Scientist: The target is a ferredoxin, with this sequence: MTHFVTDKCIKCKYTDCVEVCPVDCFYEGKNMLVINPDECIDCGVCIPECPVDAIVTDDSTKDIQDLGDELLTSEQKTFRLFYNINAEYSKKWPQITAKKQPLDTAEEYKEKKDKSIHFNENVEQSNADDY

The starting binder is a nanobody, numbered straight along its chain rather than by an antibody scheme: QVQLQESGGGSVQAGGSLRLSCVASGSIFFITSMDWYRQAPGKQRELVAGILGPTIVDYGDFVKGRFTISRDNAKNTVYLQMDSLKPEDTAVYYCAAIVFDDDDDSERYWGHGTQVTVSS

Predicted complex (target, then binder):
């Protein structure tokens, strides 16, 4: 059982959810966060902290993981995609344990829908410019 | 601008195989996904297969098991191996890609299409 971050996080990355996670199961990409499903303890405290309601439980996807594409709505297909994205990229992206400033694009994108086209598999440029 | 160029289409008898290729070129910073769509006469365009990043694949239910999508990121190329072809697979096959510029803006691009014809 776990939670995952949907496309609503894309280009926002408010990171409020990170502060409340007791197990630090959040991982940071360039324009969204993901949750490691193997580390999450299913406590749910991150859900109300997200200003864009980007975090959902896998209970909302349990019935659709086994269905064929012809039985799924567009939203259900997006949830299945992002469940898989969280599982894959939480193993590749660096851990984030502290809240950061939202992305510069956050206010522009916070109410936009269908942001999966903006998914970016890369990570934030780290401290290369510092050294 | 970005251009997508499909190749590998043609005519084949039922039960045969084709391998489609699509190469992206132009002003490309990063390609996040590459996909294959198809459109038969009088029908809407439908997803055949997609690959996001290196490992996340999706297939239309009608082609699952017969087609395999793969990607060569060094060449900005996506492939579609189509086996056990059926006459109902006859369509124009389109490549699509979501491409980022260096300002983190993304856009979907389409190729011109390649005809696949499967005769009984």

Where does it sit?

Colleague: The structures and binding changes here are all computer predictions, not lab measurements. In the starting model, the nanobody's CDR2 lies against the target helix bearing I85 and E88, with D58 and framework residue D61 near the target's acidic D69. CDR1 and CDR3 meet the target stretch from I117 to N122, and CDR3 also reaches target lysines K11 and K30. Each step mutates the nanobody and is compared with the reference, the best design so far.

Scientist: The first step is D58S, in CDR2. What happens?

Colleague: The modelled interface improves. D58 sits close to the target's D69, like charge against like, whereas the neutral serine just grazes target R80. Removing that repulsion probably lets the surfaces settle together: binder L47 now rests against D69, and the backbones of Y59 and D69 form a hydrogen bond. Binder D61 also gains a backbone bond to target E70. T32 loses its bond to target F119, and D104 its salt bridge to target K30, but this design becomes the reference.

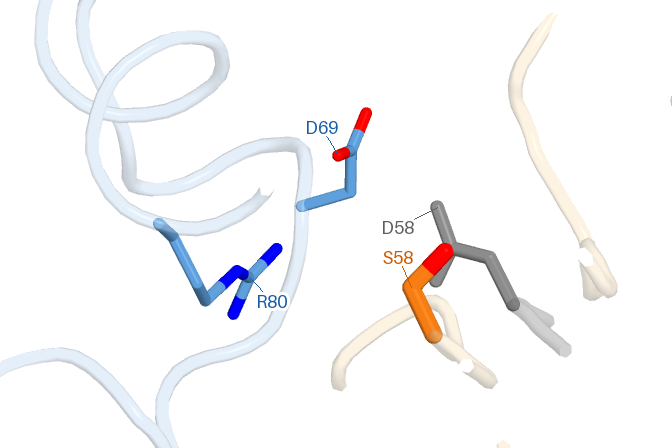
D58S near target D69 and R80, with the old side chain in gray, the new one in orange and target residues in blue. In every panel, a dashed line is a polar contact in that particular model; some don't hold up in repeat predictions, and the text doesn't count them.

Scientist: What about F30S, in CDR1?

Colleague: A large predicted loss. The phenylalanine lies against target N120 and N122, while the serine variant has no reliable placement on the target. A small polar side chain presumably cannot replace the ring's broad contact surface.

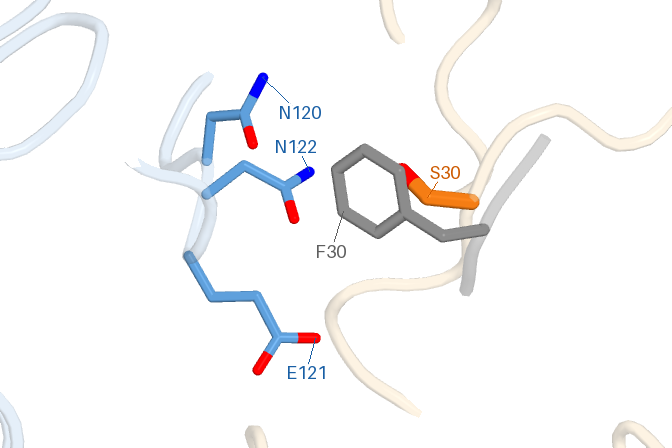
F30S beside target N120, E121 and N122.

Scientist: And F30H at the same position?

Colleague: The modelled interface deteriorates sharply, and the binder's position becomes uncertain. Histidine offers a flat ring, but a smaller and more polar one, so a ring alone seems insufficient against target N120 and N122.

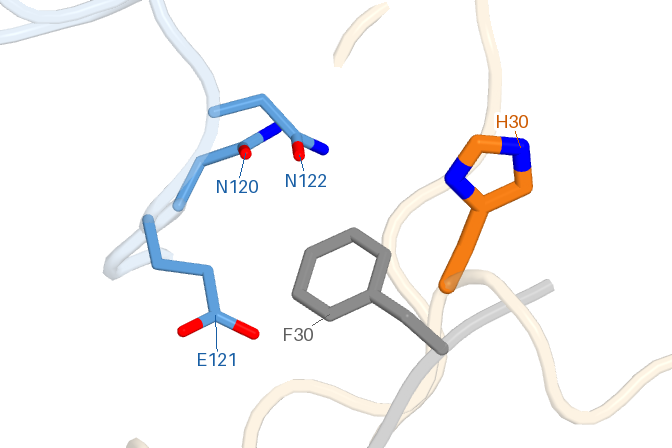
F30H with target N120, E121 and N122.

Scientist: How do F100W and S106R fare together in CDR3?

Colleague: They bring a large predicted loss. In the reference, F100 nestles against target H118, F119 and N120, and S106 hydrogen-bonds to target H118 and the backbone of I117. Both replacements are bulkier and could crowd this stretch, but the variant has no dependable pose, and I can't separate their effects.

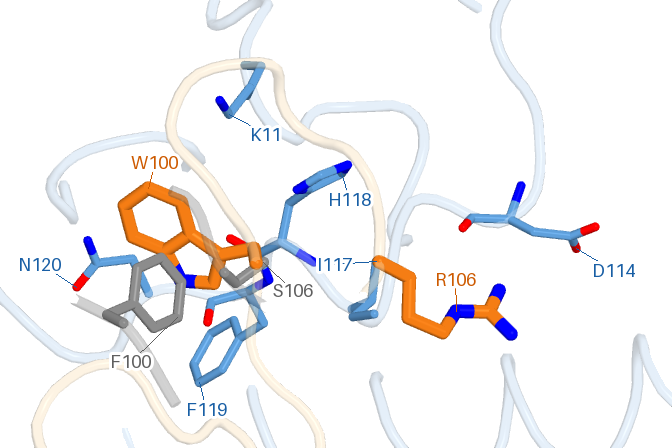
F100W and S106R laid onto the earlier design's pose, near target K11, D114 and I117 through N120.

Scientist: What comes of P54E in CDR2 with S106Q?

Colleague: The modelled interface deteriorates badly, leaving no trustworthy pose. P54 lightly touches target E88, Y89 and K92. Glutamate removes proline's backbone restraint and may put negative charge near E88, while glutamine may be too long for serine's bonds to target I117 and H118. Either could be responsible.

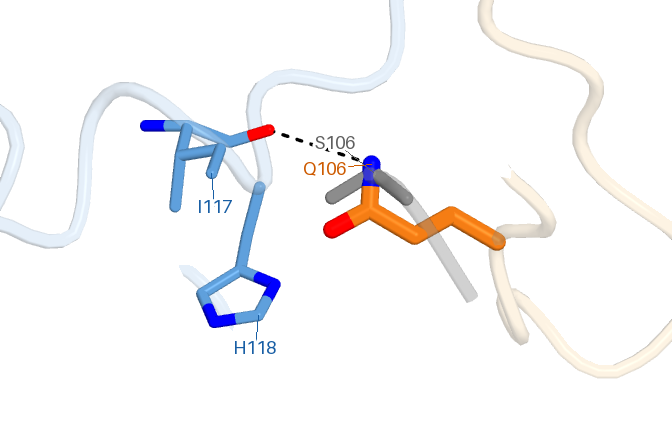
S106Q beside target I117 and H118.

Scientist: Suppose F30S is paired with Y59R, in CDR2?

Colleague: The predicted loss is large, and the binder cannot be placed with confidence. Y59 bonds to target D69 backbone to backbone, which arginine could in principle also do. Since F30S alone is already damaging, we learn little about Y59R.

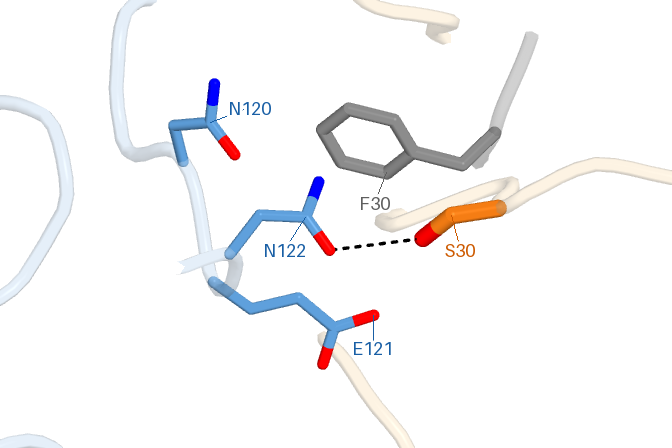
F30S near target N120, E121 and N122.

Scientist: Take T32S in CDR1 with T55S in CDR2.

Colleague: That is a predicted gain. Each mutation removes a methyl group and keeps a hydroxyl. Position 32 still brushes target F119 and E121, and position 55 still hydrogen-bonds to target E88. The new contact is binder I56 resting against E88, perhaps because the trimmed loop fits more closely. Neither mutation can take the credit alone, and both enter the reference.

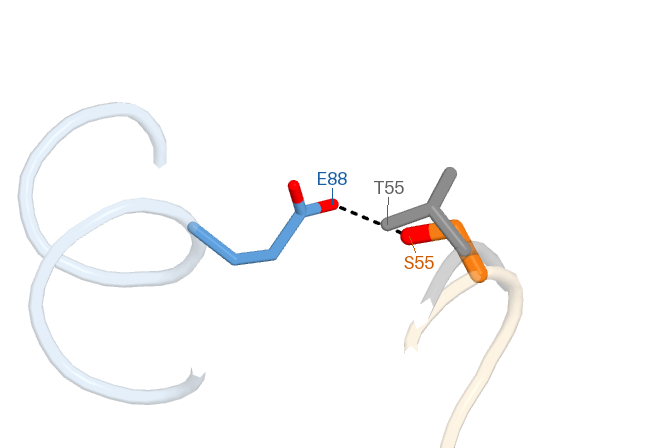
T55S next to target E88.

Scientist: What do I31T in CDR1 and S55G do?

Colleague: The modelled interface deteriorates greatly, with no convincing pose. I31 has only a glancing contact with target E121, and threonine makes that position more polar. Glycine removes the hydroxyl that bonds to target E88. That missing bond is a plausible cause, though the pairing leaves it unproven.

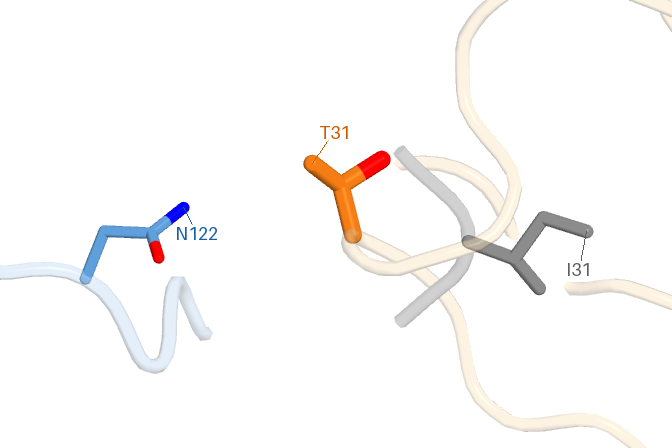
I31T laid onto the earlier design's pose, near target N122.

Scientist: How does F30H behave in the current reference?

Colleague: It gives a large predicted loss here too. F30 now leans on target N120, and with histidine the binder again has no reliable position. The two added serines do not make the polar ring acceptable.

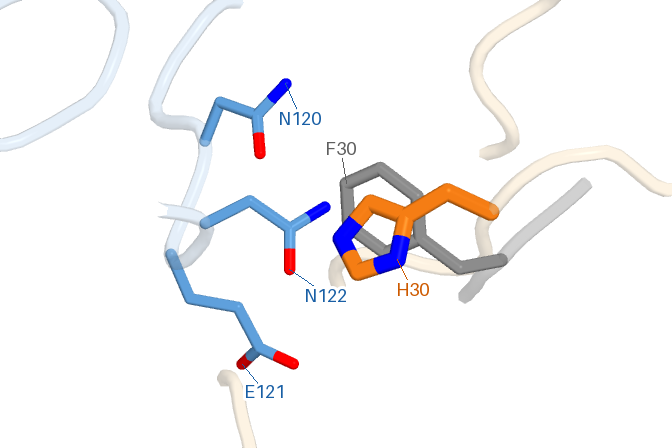
F30H alongside target N120, E121 and N122.

Scientist: And F30L?

Colleague: The modelled interface deteriorates steeply, and the pose is again uncertain. Leucine is hydrophobic but branched rather than flat. Taken with serine and histidine, this suggests that the surface around target N120 suits a side chain that is both broad and nonpolar.

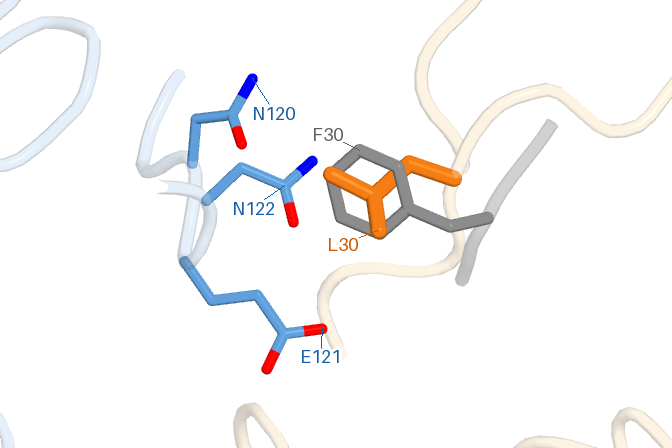
F30L beside target N120, E121 and N122.

Scientist: What is the effect of D104N, in CDR3?

Colleague: A large predicted loss. Asparagine keeps the hydrogen bond to target N120 and touches target K30, but the position's backbone bond to target K11 disappears, as does binder D61's contact with target G68. Negative charge may help hold the loop near those lysines. Still, D104 makes no salt bridge in this reference, so the contacts only partly explain so big a drop.

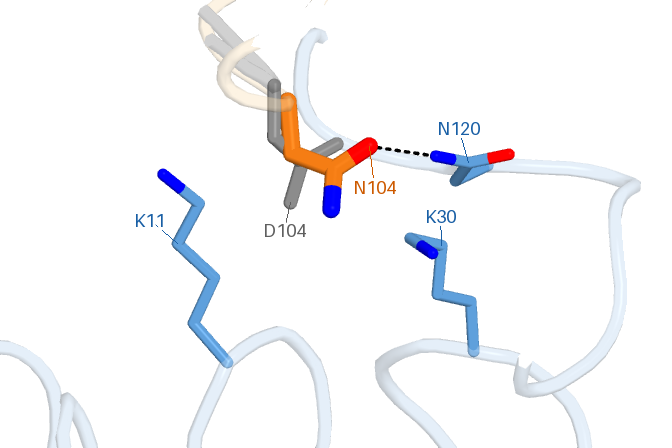
D104N with target K11, K30 and N120.

Scientist: What about S106G, in the same loop?

Colleague: The modelled interface improves greatly. Serine's bonds to target I117 and H118 give way to a bond from the glycine backbone to H118. Binder D104 lets go of target N120, while D103 gains a backbone bond to it and lies against target K30, forming a salt bridge. Glycine's small size and flexibility probably allow this rearrangement, which would also fit the losses in the pairs containing arginine or glutamine here. This is the new reference.

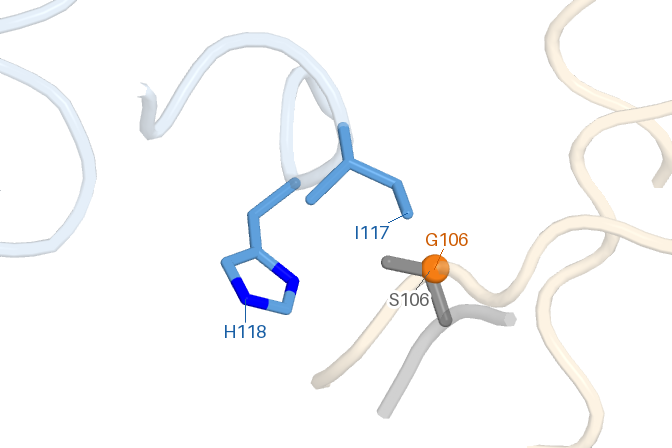
S106G beside target I117 and H118.

Scientist: How does I31D do in combination with F100Y?

Colleague: The pair produces a large predicted loss and no dependable pose. Aspartate puts negative charge near target E121, and tyrosine adds a hydroxyl to the ring lying against target H118, F119 and N120. Repulsion or crowding could be at work, and this step cannot tell them apart.

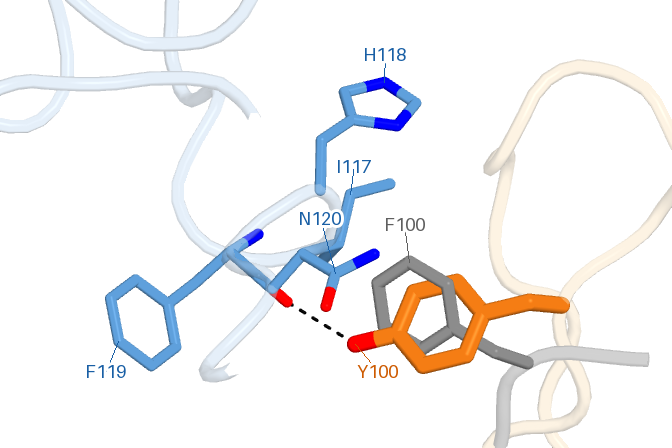
F100Y against target I117, H118, F119 and N120.

Scientist: And S32W with G53N, in CDR2?

Colleague: The modelled interface deteriorates severely, and the binder's placement is unresolved. S32 just reaches target F119, and G53 skims target Y89 and E121. These small residues may leave room for the loops to approach, so added bulk at either could obstruct them.

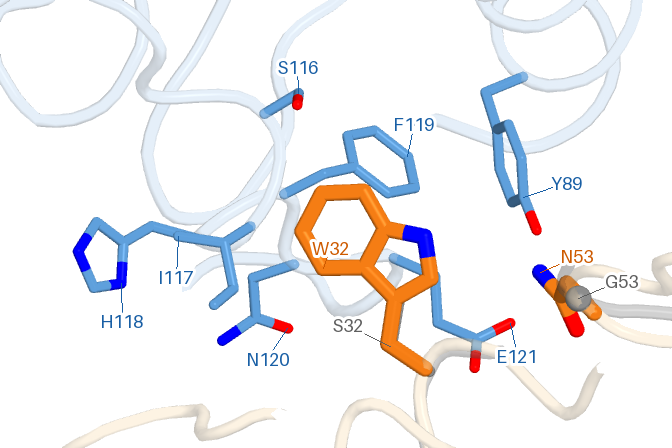
S32W and G53N laid onto the earlier design's pose, near target Y89 and S116 through E121.

Scientist: What happens with D104Y?

Colleague: There is a large predicted loss. The binder adopts a different pose, with tyrosine against target V23 and I41 in place of the backbone bond to target K11. Those hydrophobic contacts evidently do not compensate. As with asparagine, losing the negative charge may unsettle the loop.

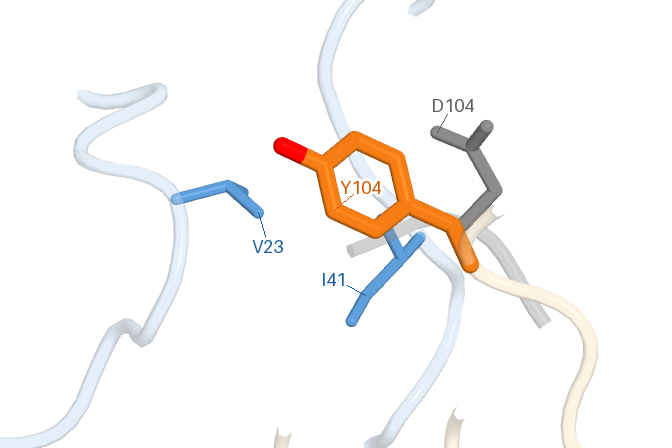
D104Y near target V23 and I41, with the old binder laid onto the new pose.

Scientist: What does F100L do?

Colleague: The modelled interface is essentially unchanged. Leucine keeps contact with target H118 and N120 but not F119. Binder S32 gains a bond to the backbone of F119, D103 gains a backbone bond to target K11, and D104 touches target K30. Meanwhile, binder F30 leaves N120, and D103 loses its contact and salt bridge with K30. The trades appear to cancel, so a ring seems optional here. The reference keeps F100.

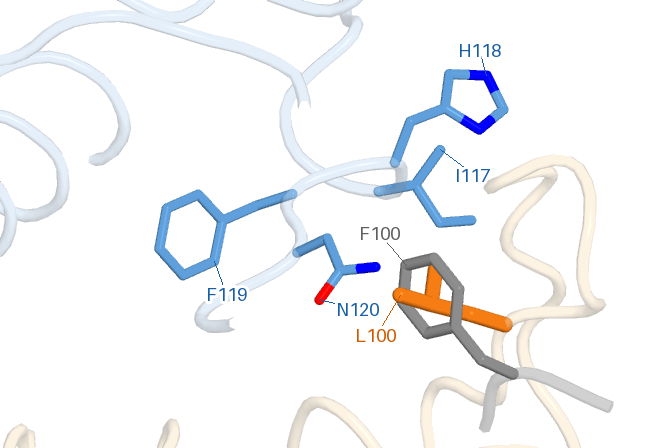
F100L with target I117, H118, F119 and N120.

Scientist: And I31E?

Colleague: It leads to a large predicted loss, with no credible pose. Isoleucine's slight contact with target E121 hardly explains that. Glutamate could repel E121, or isoleucine may help shape CDR1. The second idea would also fit the pairs containing threonine and aspartate here, though their partner mutations cloud the comparison.

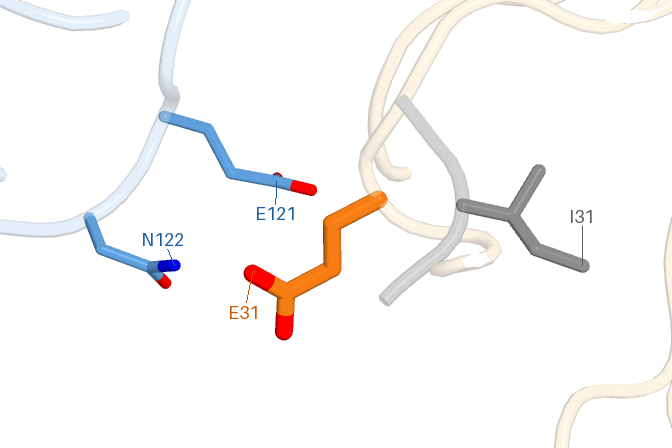
I31E laid onto the earlier design's pose, near target E121 and N122.

Scientist: Which design is best overall?

Colleague: The one carrying T32S, T55S, D58S and S106G. It shows a large predicted gain over the start, and its interface is modelled with confidence.

Its sequence is: QVQLQESGGGSVQAGGSLRLSCVASGSIFFISSMDWYRQAPGKQRELVAGILGPSIVSYGDFVKGRFTISRDNAKNTVYLQMDSLKPEDTAVYYCAAIVFDDDDDGERYWGHGTQVTVSS

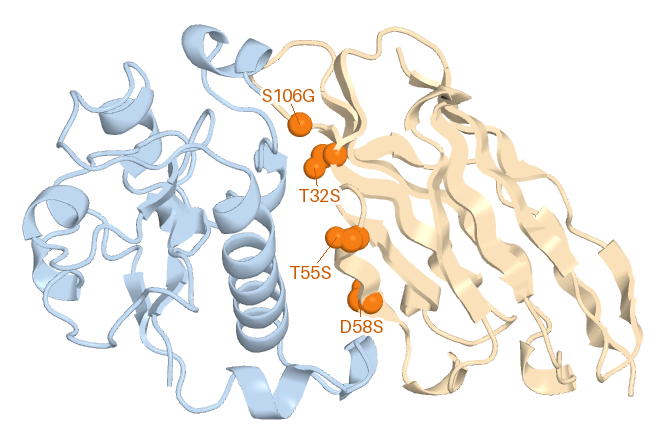
The whole final complex, with the target in pale blue, the binder in pale orange and side chains that differ from the start as orange spheres.

Scientist: So what does this target want from a binder?

Colleague: Along the target stretch from I117 to E121, the predictions favor nonpolar side chains: binder I98 against I117, phenylalanine or leucine at 100 against H118 and N120, and phenylalanine at 30 against N120 and E121. At the target helix, the best model has binder L52 and I56 covering I85, with a small hydroxyl side chain at 55 bonding to E88.

Charge preferences are local. Near target D69, the predictions favor neutral serine at binder position 58, with L47 and the Y59 backbone making the contacts. Near the target's lysines they favor an acidic CDR3: D103 pairs with K30, D105 pairs with K11, and D104 bonds to K11 through its backbone. Glycine at 106 lets the binder's backbone meet target H118.

The predictions argue against replacing binder F30 or D104, or putting an acid at 31 or 58. With less certainty, because those mutations come in pairs, they also discourage bulk at 32, 53 and 106, enlarging F100, and losing the hydroxyl at 55.